Engineer: The target is a bacterial SinR family protein: MAVYIISYDLNKQKNYPALYDAIKSAGTNWCHPMDSTWLVVSSATSSVIRDHIARAMDKDDSLLVCKVAKGDSAWRGLSQQVSDWLKANL

The starting binder is a nanobody, numbered sequentially along its chain: QVKLEESGGGLVQAGGSLRLSCAASERTFIRHNSAWFRQAPGAEREFVAVILAINSSAYYADSVKGRFTISRDNAKVTVYLQMNNLKREDTAVYFCAVGSEGSNVYLPDGYKYWGQGTQVTVSS

The two are predicted to dock like this:
């Protein structure tokens, strides 16, 4: 299991439910700390996660998926629920 | 709206096998993680198994590892739980759960849609 950071940039207004469902179903655990940034715990590789999420996106949207190294993270201005998640998983 | 119907429960002798099925009313089911939970009388609902939408990876409670297998048929929009080598402590109502509501697939609040449950009773 690894943690992945997911970030996207959507070029048009659209209905987000399918995108959110794809991110939430990419692993066993997720966190949504910022509008266009998620963290997911998954056994899948970054390319598999990218392809899974991209099915819910338009051709001209941008998507980045990176594996996160544990043990060296910092954050500021996030809710207590998000902070607890980061402490437990990063 | 997604409706879930479980079937396949019943009475079985210890050491026996059962296969539970959970049929969904909508194809949107295939975009979600799917899980089985169970609840014995007087107990809280506990996690049994989950299958992920992304890659069909499956995860199990320690008490059922090696005996239970979760699987999914996307064409039939159905999730299965194969239960082998059943034990008396497996007696419970089994619930199918679908959806990505909470942040953790191992918890009941991680799921939006629930079936009515099917009784599994294991006799000695």
């Amino acid at each position: 299991m690894a943690v992945y950071i997911i970030s996207y940039d959507l070029n048009k207004q659209k209905n987000y439910p399918a995108l959110y469902d794809a991110i939430k179903s990419a692993g066993t655990n997720w966190c949504h700390p910022m509008d266009s940034t998620w963290l997911v715990v998954s056994s899948a590789t970054s390319s598999v996660i990218r392809d899974h999420i991209a099915r819910a996106m338009d051709k001209d949207d941008s998507l980045l998926v990176c594996k996160v190294a544990k043990g060296d993270s910092a954050w500021r201005g996030l809710s207590q629920q998000v902070s607890d998640w980061l402490k437990a998983n990063l | 709206q997604v409706k879930l119907e479980e079937s396949g429960g019943g009475l079985v002798q210890a050491g026996g096998s059962l296969r539970l099925s959970c049929a969904a009313s909508e194809r949107t089911f295939i975009r979600h993680n799917s899980a089985w939970f169970r609840q014995a009388p007087g107990a809280e609902r506990e996690f049994v198994a989950v299958i992920l939408a992304i890659n069909s990876s499956a995860y199990y409670a320690d008490s059922v590892k090696g005996r239970f297998t979760i699987s999914r048929d996307n064409a039939k929009v159905t999730v299965y739980l194969q239960m082998n080598n059943l034990k008396r402590e497996d007696t419970a109502v089994y619930f199918c759960a679908v959806g990505s509501e909470g942040s953790n697939v191992y918890l009941p609040d991680g799921y939006k849609y629930w079936g009515q449950g099917t009784q599994v009773t294991v006799s000695s």

Analyst: All the structures and binding outcomes we discuss are computed by a model, and none is measured.

Engineer: The first mutant is K112A, in the binder's CDR3, where Lys112 has no consistent contact with the target. What happens?

Analyst: It ranks about the same, so the parent sequence stays. Alanine makes no lasting contact either, which suggests this side chain matters little to the interface.

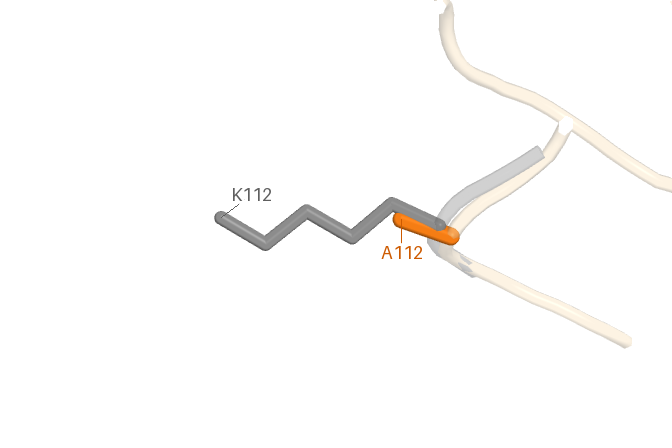
K112A, with the old side chain gray and the new one orange; target residues, blue in other close-ups, are too distant to be drawn. Dashes in these pictures mark polar contacts in a single prediction; only those that persist from model to model count as bonds in the text.

Engineer: Binder Ser100, also in CDR3, rests against Lys24 on a target helix. What about S100R?

Analyst: Predicted affinity is essentially unchanged, and the swap is not kept. Arginine forms a salt bridge with target Asp21 and a backbone hydrogen bond to Lys24, while binder Ser103 gains a hydrogen bond to target Asn29. The cost of immobilizing a long, well-hydrated side chain may cancel those gains.

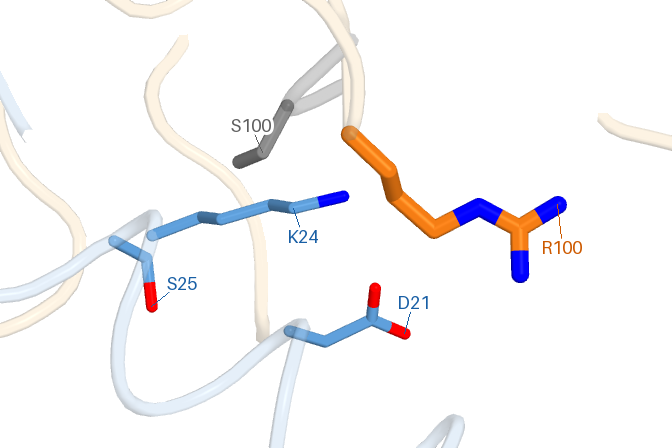
S100R beside target Asp21, Lys24 and Ser25.

Engineer: In CDR2, Ser57 only grazes target Ser43. How does S57L fare?

Analyst: It ranks better and becomes the parent sequence. Leucine brushes target loop residues Ser43 and Ala44. Elsewhere, binder Ser103 gains the bond to target Asn29, and binder Leu52 loses contact with target Thr28. A little extra nonpolar cover may help, but these contacts don't clearly explain the gain.

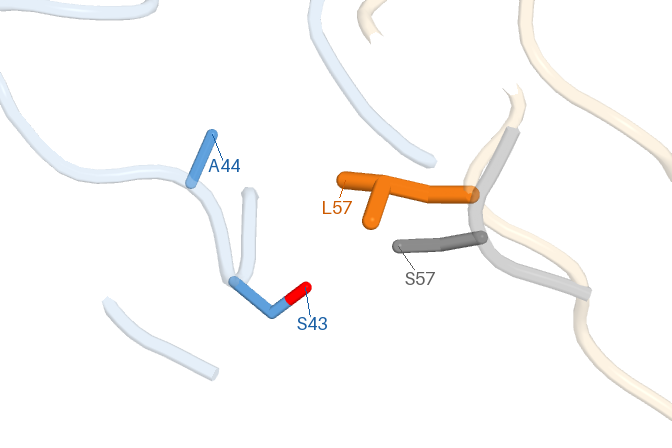
S57L with target Ser43 and Ala44.

Engineer: Take I54V, S103A and V105I together. In CDR2, Ile54 bonds backbone to backbone with target Ser25 and nestles among Ala26, Val48, Ile49 and His52. Binder Ser103 and Val105 make backbone bonds with target Trp30 and Thr28, respectively.

Analyst: The modelled interaction gets much weaker. Binder Val54 loses target Ser25 and Val48, though it reaches Ala44, and binder Ala103 loses the bonds to target Asn29 and Trp30. Binder Ile105 keeps valine's contacts, while binder Arg31 loses its salt bridge to target Asp21. The lost backbone bonds are plausible causes, but no swap is isolated.

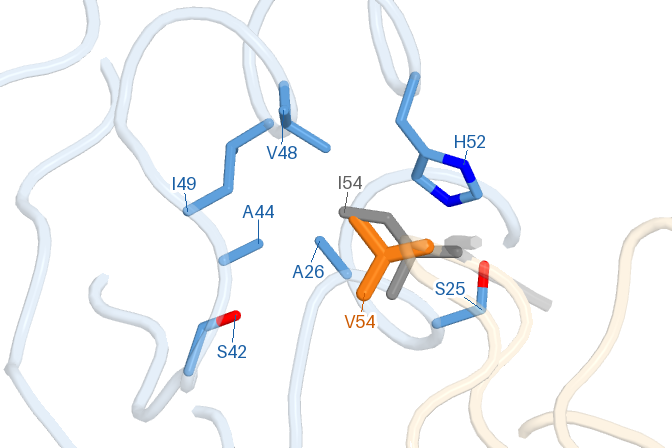
I54V among target residues including Ser25, Ala26, Val48, Ile49 and His52.

Engineer: Suppose only binder Ile54 changes, at that same largely nonpolar patch, with I54P.

Analyst: Predicted affinity falls sharply, and the model cannot place the binder reliably. Proline has no backbone NH to donate and restricts the loop's shape, so it probably disrupts both the pairing with target Ser25 and the fit against the patch.

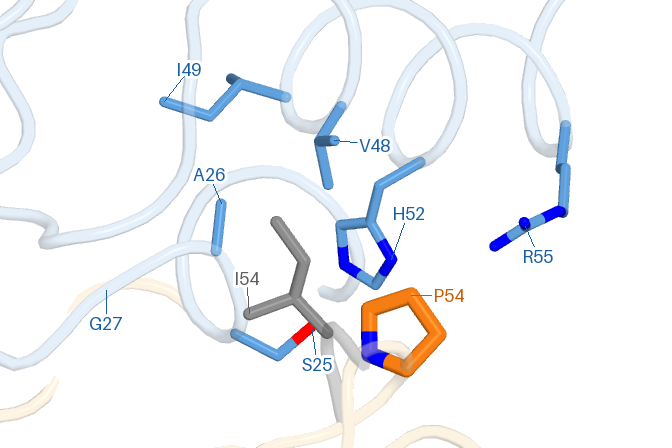
I54P laid onto the parent's pose, with target residues including Ser25, Val48, Ile49 and His52.

Engineer: Arg31, in CDR1, has its salt bridge to target Asp21 and a backbone hydrogen bond to Ser25. What does R31D do?

Analyst: The ranking hardly moves, and the parent sequence keeps arginine. Aspartate only skims target Ser25, with both of those interactions gone. Binder Ser103 also loses contacts, while binder Val105 picks up target Trp30. The salt bridge appears dispensable in this parent, perhaps because water competes for those charges.

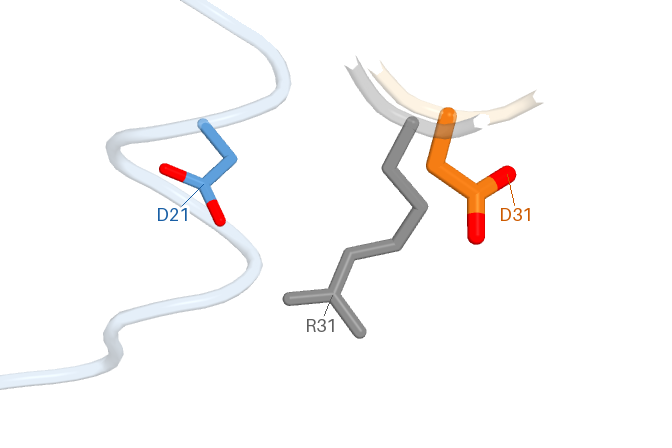
R31D with target Asp21.

Engineer: Next come Y59H, E101D and G102L. Tyr59, in CDR2, lies against target Met1 and Thr28 and hydrogen-bonds to Ser43. In CDR3, Glu101 grazes target Trp30, and Gly102 makes a backbone bond to it.

Analyst: This mutant is far inferior by the score. Binder His59 keeps the packing but loses the hydrogen bond, and binder Leu102 loses glycine's bond. Binder Asp101 gains a salt bridge to target Lys24, which loses its contact with binder Ser100. The missing hydroxyl or the bulk replacing glycine could be responsible, but their effects can't be separated here.

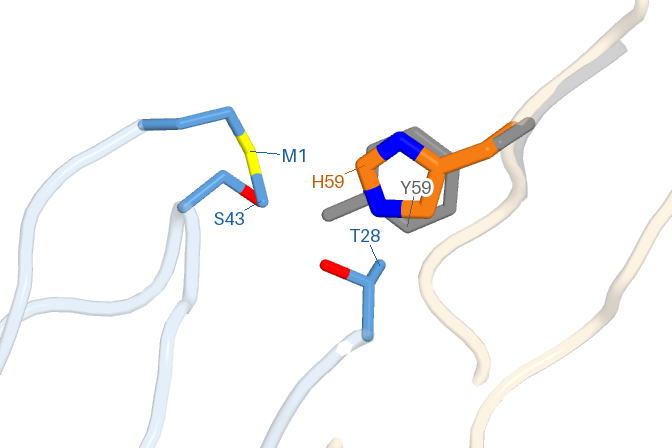
Y59H with target Met1, Thr28 and Ser43.

Engineer: What about L52T, E101A and N104Q? Binder Leu52 covers target Gly27, binder Glu101 is at the edge of target Trp30, and binder Asn104 leans on target Asn29.

Analyst: The combination is expected to reduce affinity. The threonine only brushes target Ser25 and Gly27, the glutamine only brushes Thr28 and Asn29, and the alanine stays marginal. Looser packing at binder positions 52 and 104 is a reasonable guess, with neither singled out.

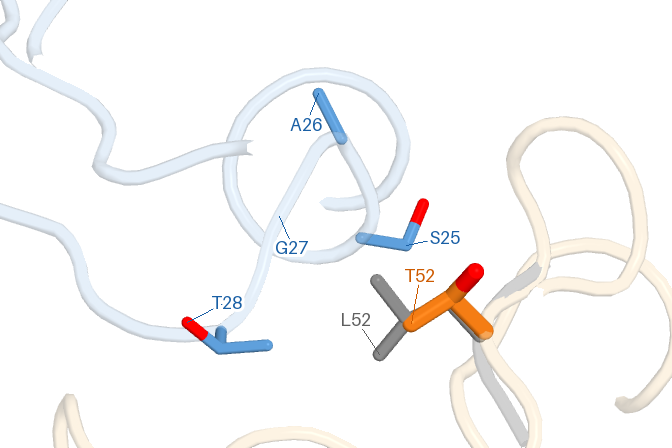
L52T beside target Ser25, Ala26, Gly27 and Thr28.

Engineer: Binder Ser103 hydrogen-bonds to target Asn29, and both touches Trp30 and pairs with its backbone. How does S103P compare?

Analyst: Predicted affinity rises, and the swap joins S57L in the parent sequence. Proline keeps both interactions with target Trp30, although the Asn29 bond goes, as does binder Gly102's bond to Trp30. Proline can still accept a hydrogen bond through its carbonyl, and its ring may hold CDR3 in a shape that suits the target strand.

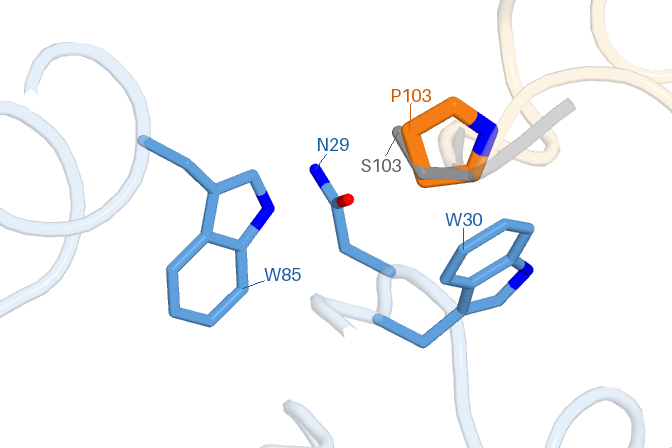
S103P with target Asn29, Trp30 and Trp85.

Engineer: Its neighbor in the binder, Gly102, now makes only glancing contact with target Trp30. And G102S?

Analyst: It ranks far worse. Serine's contact is just as faint, but binder Ser100 loses its packing against target Lys24 and a hydrogen bond to Trp30. Contacts gained by binder His32 and Leu57 don't compensate. The loop may need a backbone bend that glycine adopts more easily than other residues.

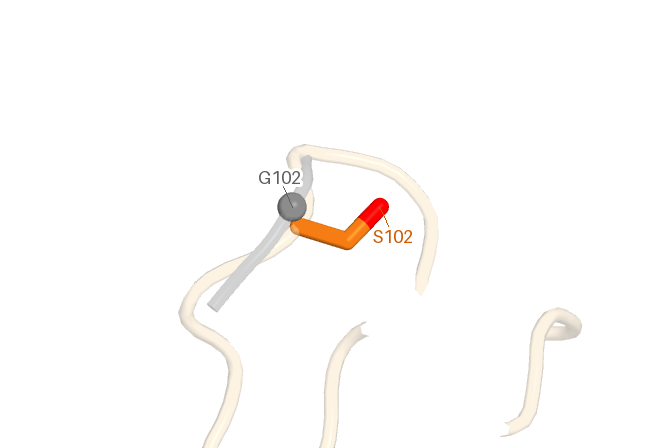
G102S, with no target residue near enough to be drawn.

Engineer: Binder Val105 sits against target Thr28, and their backbones share a hydrogen bond. What comes of V105Y?

Analyst: A large drop in predicted affinity. Tyrosine keeps both interactions, and binder Asn33 and Leu52 even gain contacts, so the contacts don't explain it. Possibly the compact, branched valine supports an extended backbone here better than a bulky ring does.

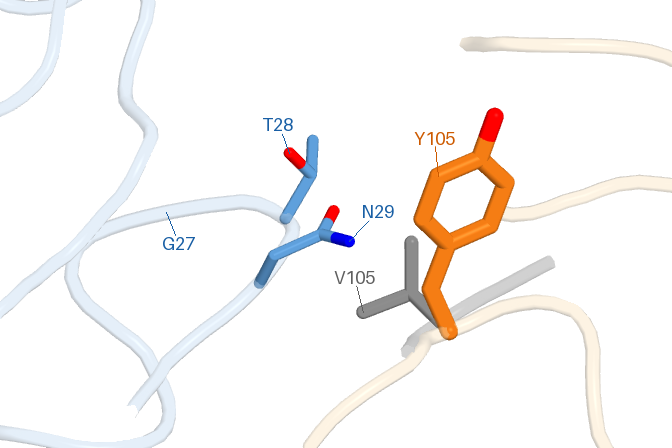
V105Y beside target Gly27, Thr28 and Asn29.

Engineer: Binder Tyr59 spans target Met1, Thr28 and Ser43. What is the result of Y59A?

Analyst: The modelled interaction becomes far weaker. Alanine holds none of those contacts, and binder Ser100 loses its bond to target Trp30. A methyl group is presumably too small to replace a broad ring with a hydrogen-bonding tip.

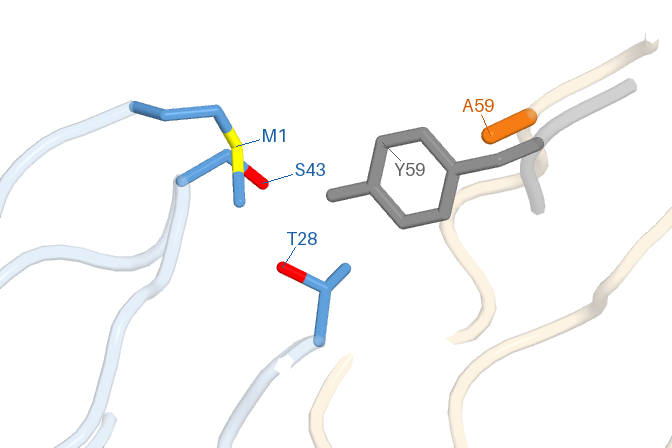
Y59A with target Met1, Thr28 and Ser43.

Engineer: Now H32Y and S34A in CDR1, with S56D in CDR2. Binder His32 touches target Asp21, while neither serine has a persistent target contact.

Analyst: This mutant is superior by the score, and all three swaps enter the parent sequence. The tyrosine still lies against target Asp21, the alanine and aspartate make no regular contact, and binder Arg31 now reaches target Ala18. CDR1 may settle more snugly on the helix, but no single swap can take the credit.

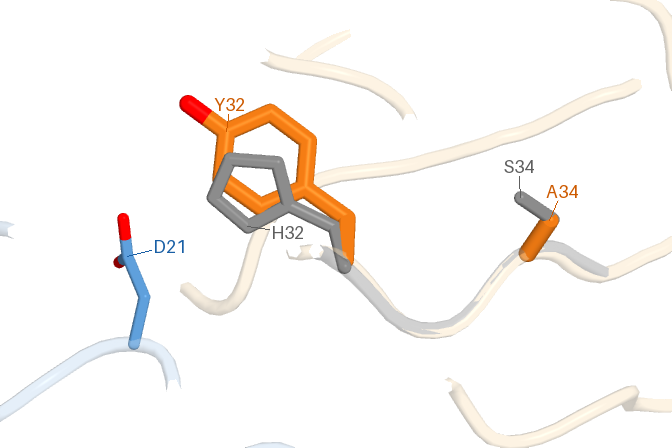
H32Y and S34A with target Asp21.

Engineer: Consider S100T, P103G and Y106R, all in CDR3. Binder Ser100 contacts target Lys24 and Trp30, binder Pro103 holds against that same Trp30, and binder Tyr106 rests on target Thr28.

Analyst: Together they are expected to reduce affinity greatly. The threonine trades a bond to target Trp30 for one to Asp21. The glycine keeps the backbone bond to Trp30 but loses the packing, and the arginine finds no stable partner. A floppier loop with less ring contact could explain it, though the swaps are confounded.

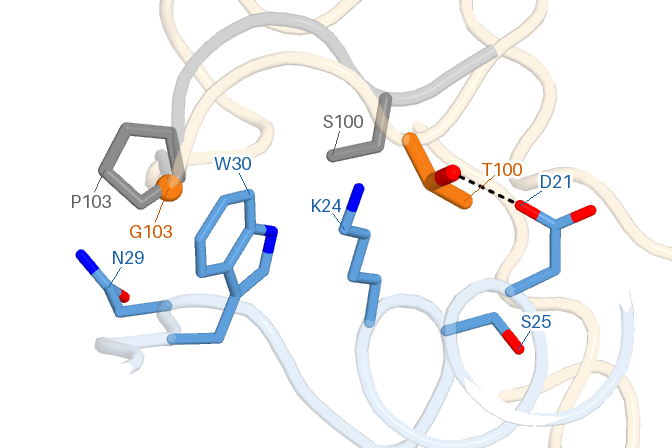
S100T and P103G with target Asp21, Lys24, Ser25, Asn29 and Trp30.

Engineer: What if Y106R comes with Y59F and G102V instead? Both binder tyrosines touch target Thr28, Tyr59 also meets target Met1 and Ser43, and binder Gly102 skims target Trp30.

Analyst: That ranks far worse too. Phenylalanine touches the same target residues but cannot hydrogen-bond to Ser43. Valine gains a backbone bond to target Trp30 while binder Ser100 loses its own bond there, and arginine only grazes target Thr28 and Asn29. Given G102S, losing glycine is a suspect, but the other swaps may contribute.

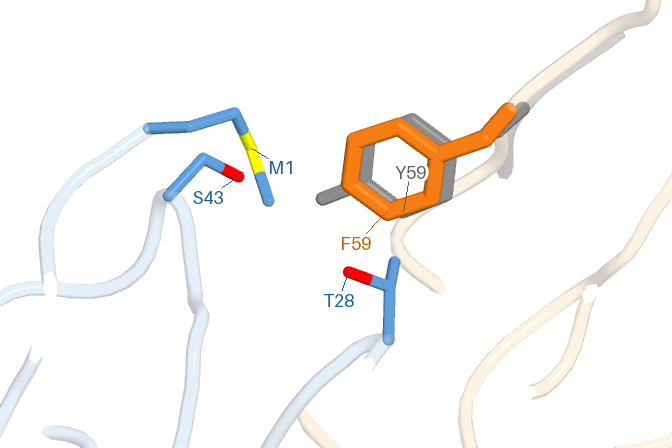
Y59F with target Met1, Thr28 and Ser43.

Engineer: Binder Arg31 now lies along target Ala18 and Asp21, keeping its salt bridge and its backbone bond to Ser25. How does R31K do?

Analyst: Predicted affinity falls steeply. Lysine retains only a light touch on target Ser25, and binder Ser100 loses its bond to target Trp30. Charge alone can't explain this, since R31D makes little difference in an earlier parent. Arginine may matter more now that the surrounding loops have changed, but that is uncertain.

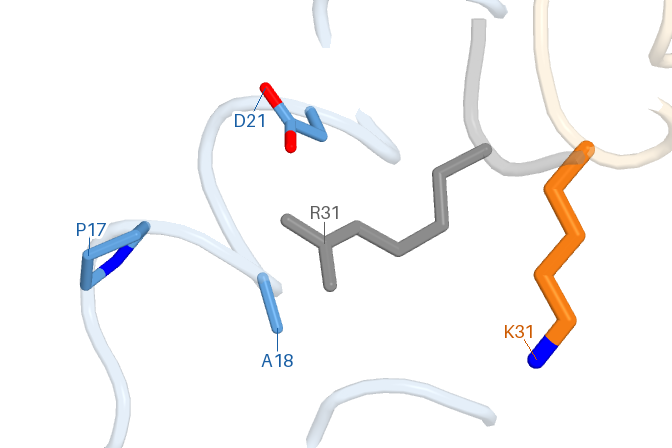
R31K beside target Pro17, Ala18 and Asp21.

Engineer: Binder Leu52 sits over Gly27 in a target loop. What about L52N?

Analyst: The modelled interaction gets weaker. Asparagine keeps that contact and adds a hydrogen bond to the Gly27 backbone, and binder Asn33 gains one to the backbone of target Lys24. Stripping water from the amide may cost more than these bonds repay, a penalty leucine avoids.

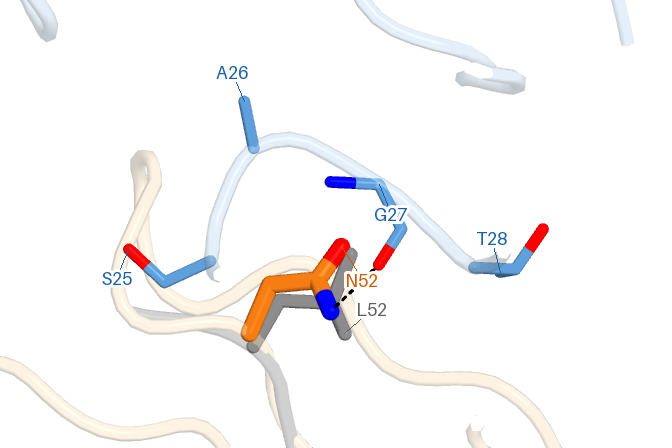
L52N with target Ser25, Ala26, Gly27 and Thr28.

Engineer: And I54N? Binder Ile54 still pairs with the backbone of target Ser25 and sits among Ala26, Val48, Ile49 and His52.

Analyst: It is far inferior by the score, and no dependable binding arrangement emerges. Asparagine is similar in size but polar, so it probably suits this patch poorly. Together with the proline and valine mutants, that suggests a need for both nonpolar bulk and backbone pairing.

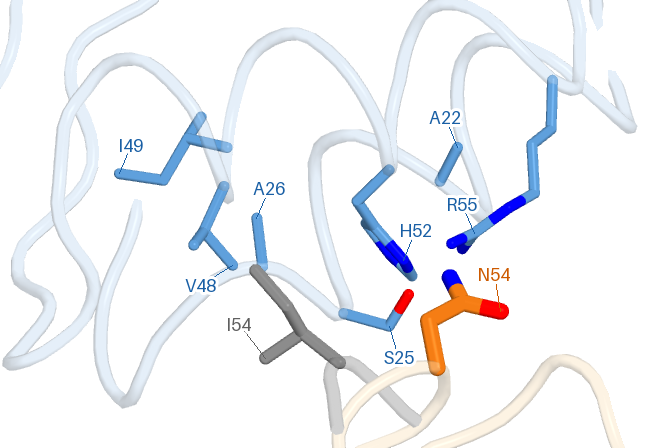
I54N laid onto the parent's pose, with target residues including Ser25, Ala26, Val48, Ile49 and His52.

Engineer: Which design is best overall?

Analyst: The one carrying H32Y, S34A, S56D, S57L and S103P. It ranks far better than the start, and its interface is predicted with confidence. Its sequence is: QVKLEESGGGLVQAGGSLRLSCAASERTFIRYNAAWFRQAPGAEREFVAVILAINDLAYYADSVKGRFTISRDNAKVTVYLQMNNLKREDTAVYFCAVGSEGPNVYLPDGYKYWGQGTQVTVSS

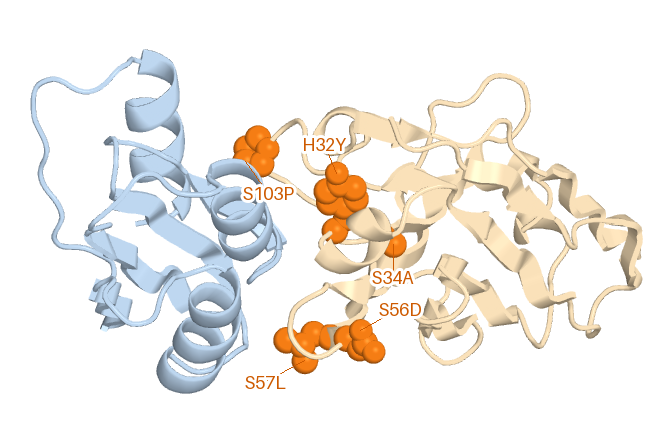
The whole final complex, with the target pale blue, the binder pale orange and side chains that differ from the start as orange spheres.

Engineer: So what does this target want from a binder?

Analyst: In CDR2, the predictions favor isoleucine at 54 against target Ala26, Val48, Ile49 and His52, nonpolar leucine at 52 over target Gly27, and tyrosine at 59 across target Met1, Thr28 and Ser43. Leucine at binder position 57 helps at the rim.

In CDR3, they favor backbone pairing with the target strand, through proline at 103 against target Trp30 and compact valine at 105 against target Thr28, with glycine kept at 102. Binder Ser100 and Tyr106 add supporting contacts. In CDR1, the best design sets Arg31 and Tyr32 against target Asp21, though arginine's value seems to depend on context and tyrosine's is not isolated.

The predictions disfavor asparagine at binder positions 52 and 54, proline at 54, cutting the ring from 59, a side chain at 102, a bulky ring at 105 and lysine at 31. Added hydrogen bonds or salt bridges don't reliably raise predicted affinity; nonpolar fit and loop shape appear to count for more.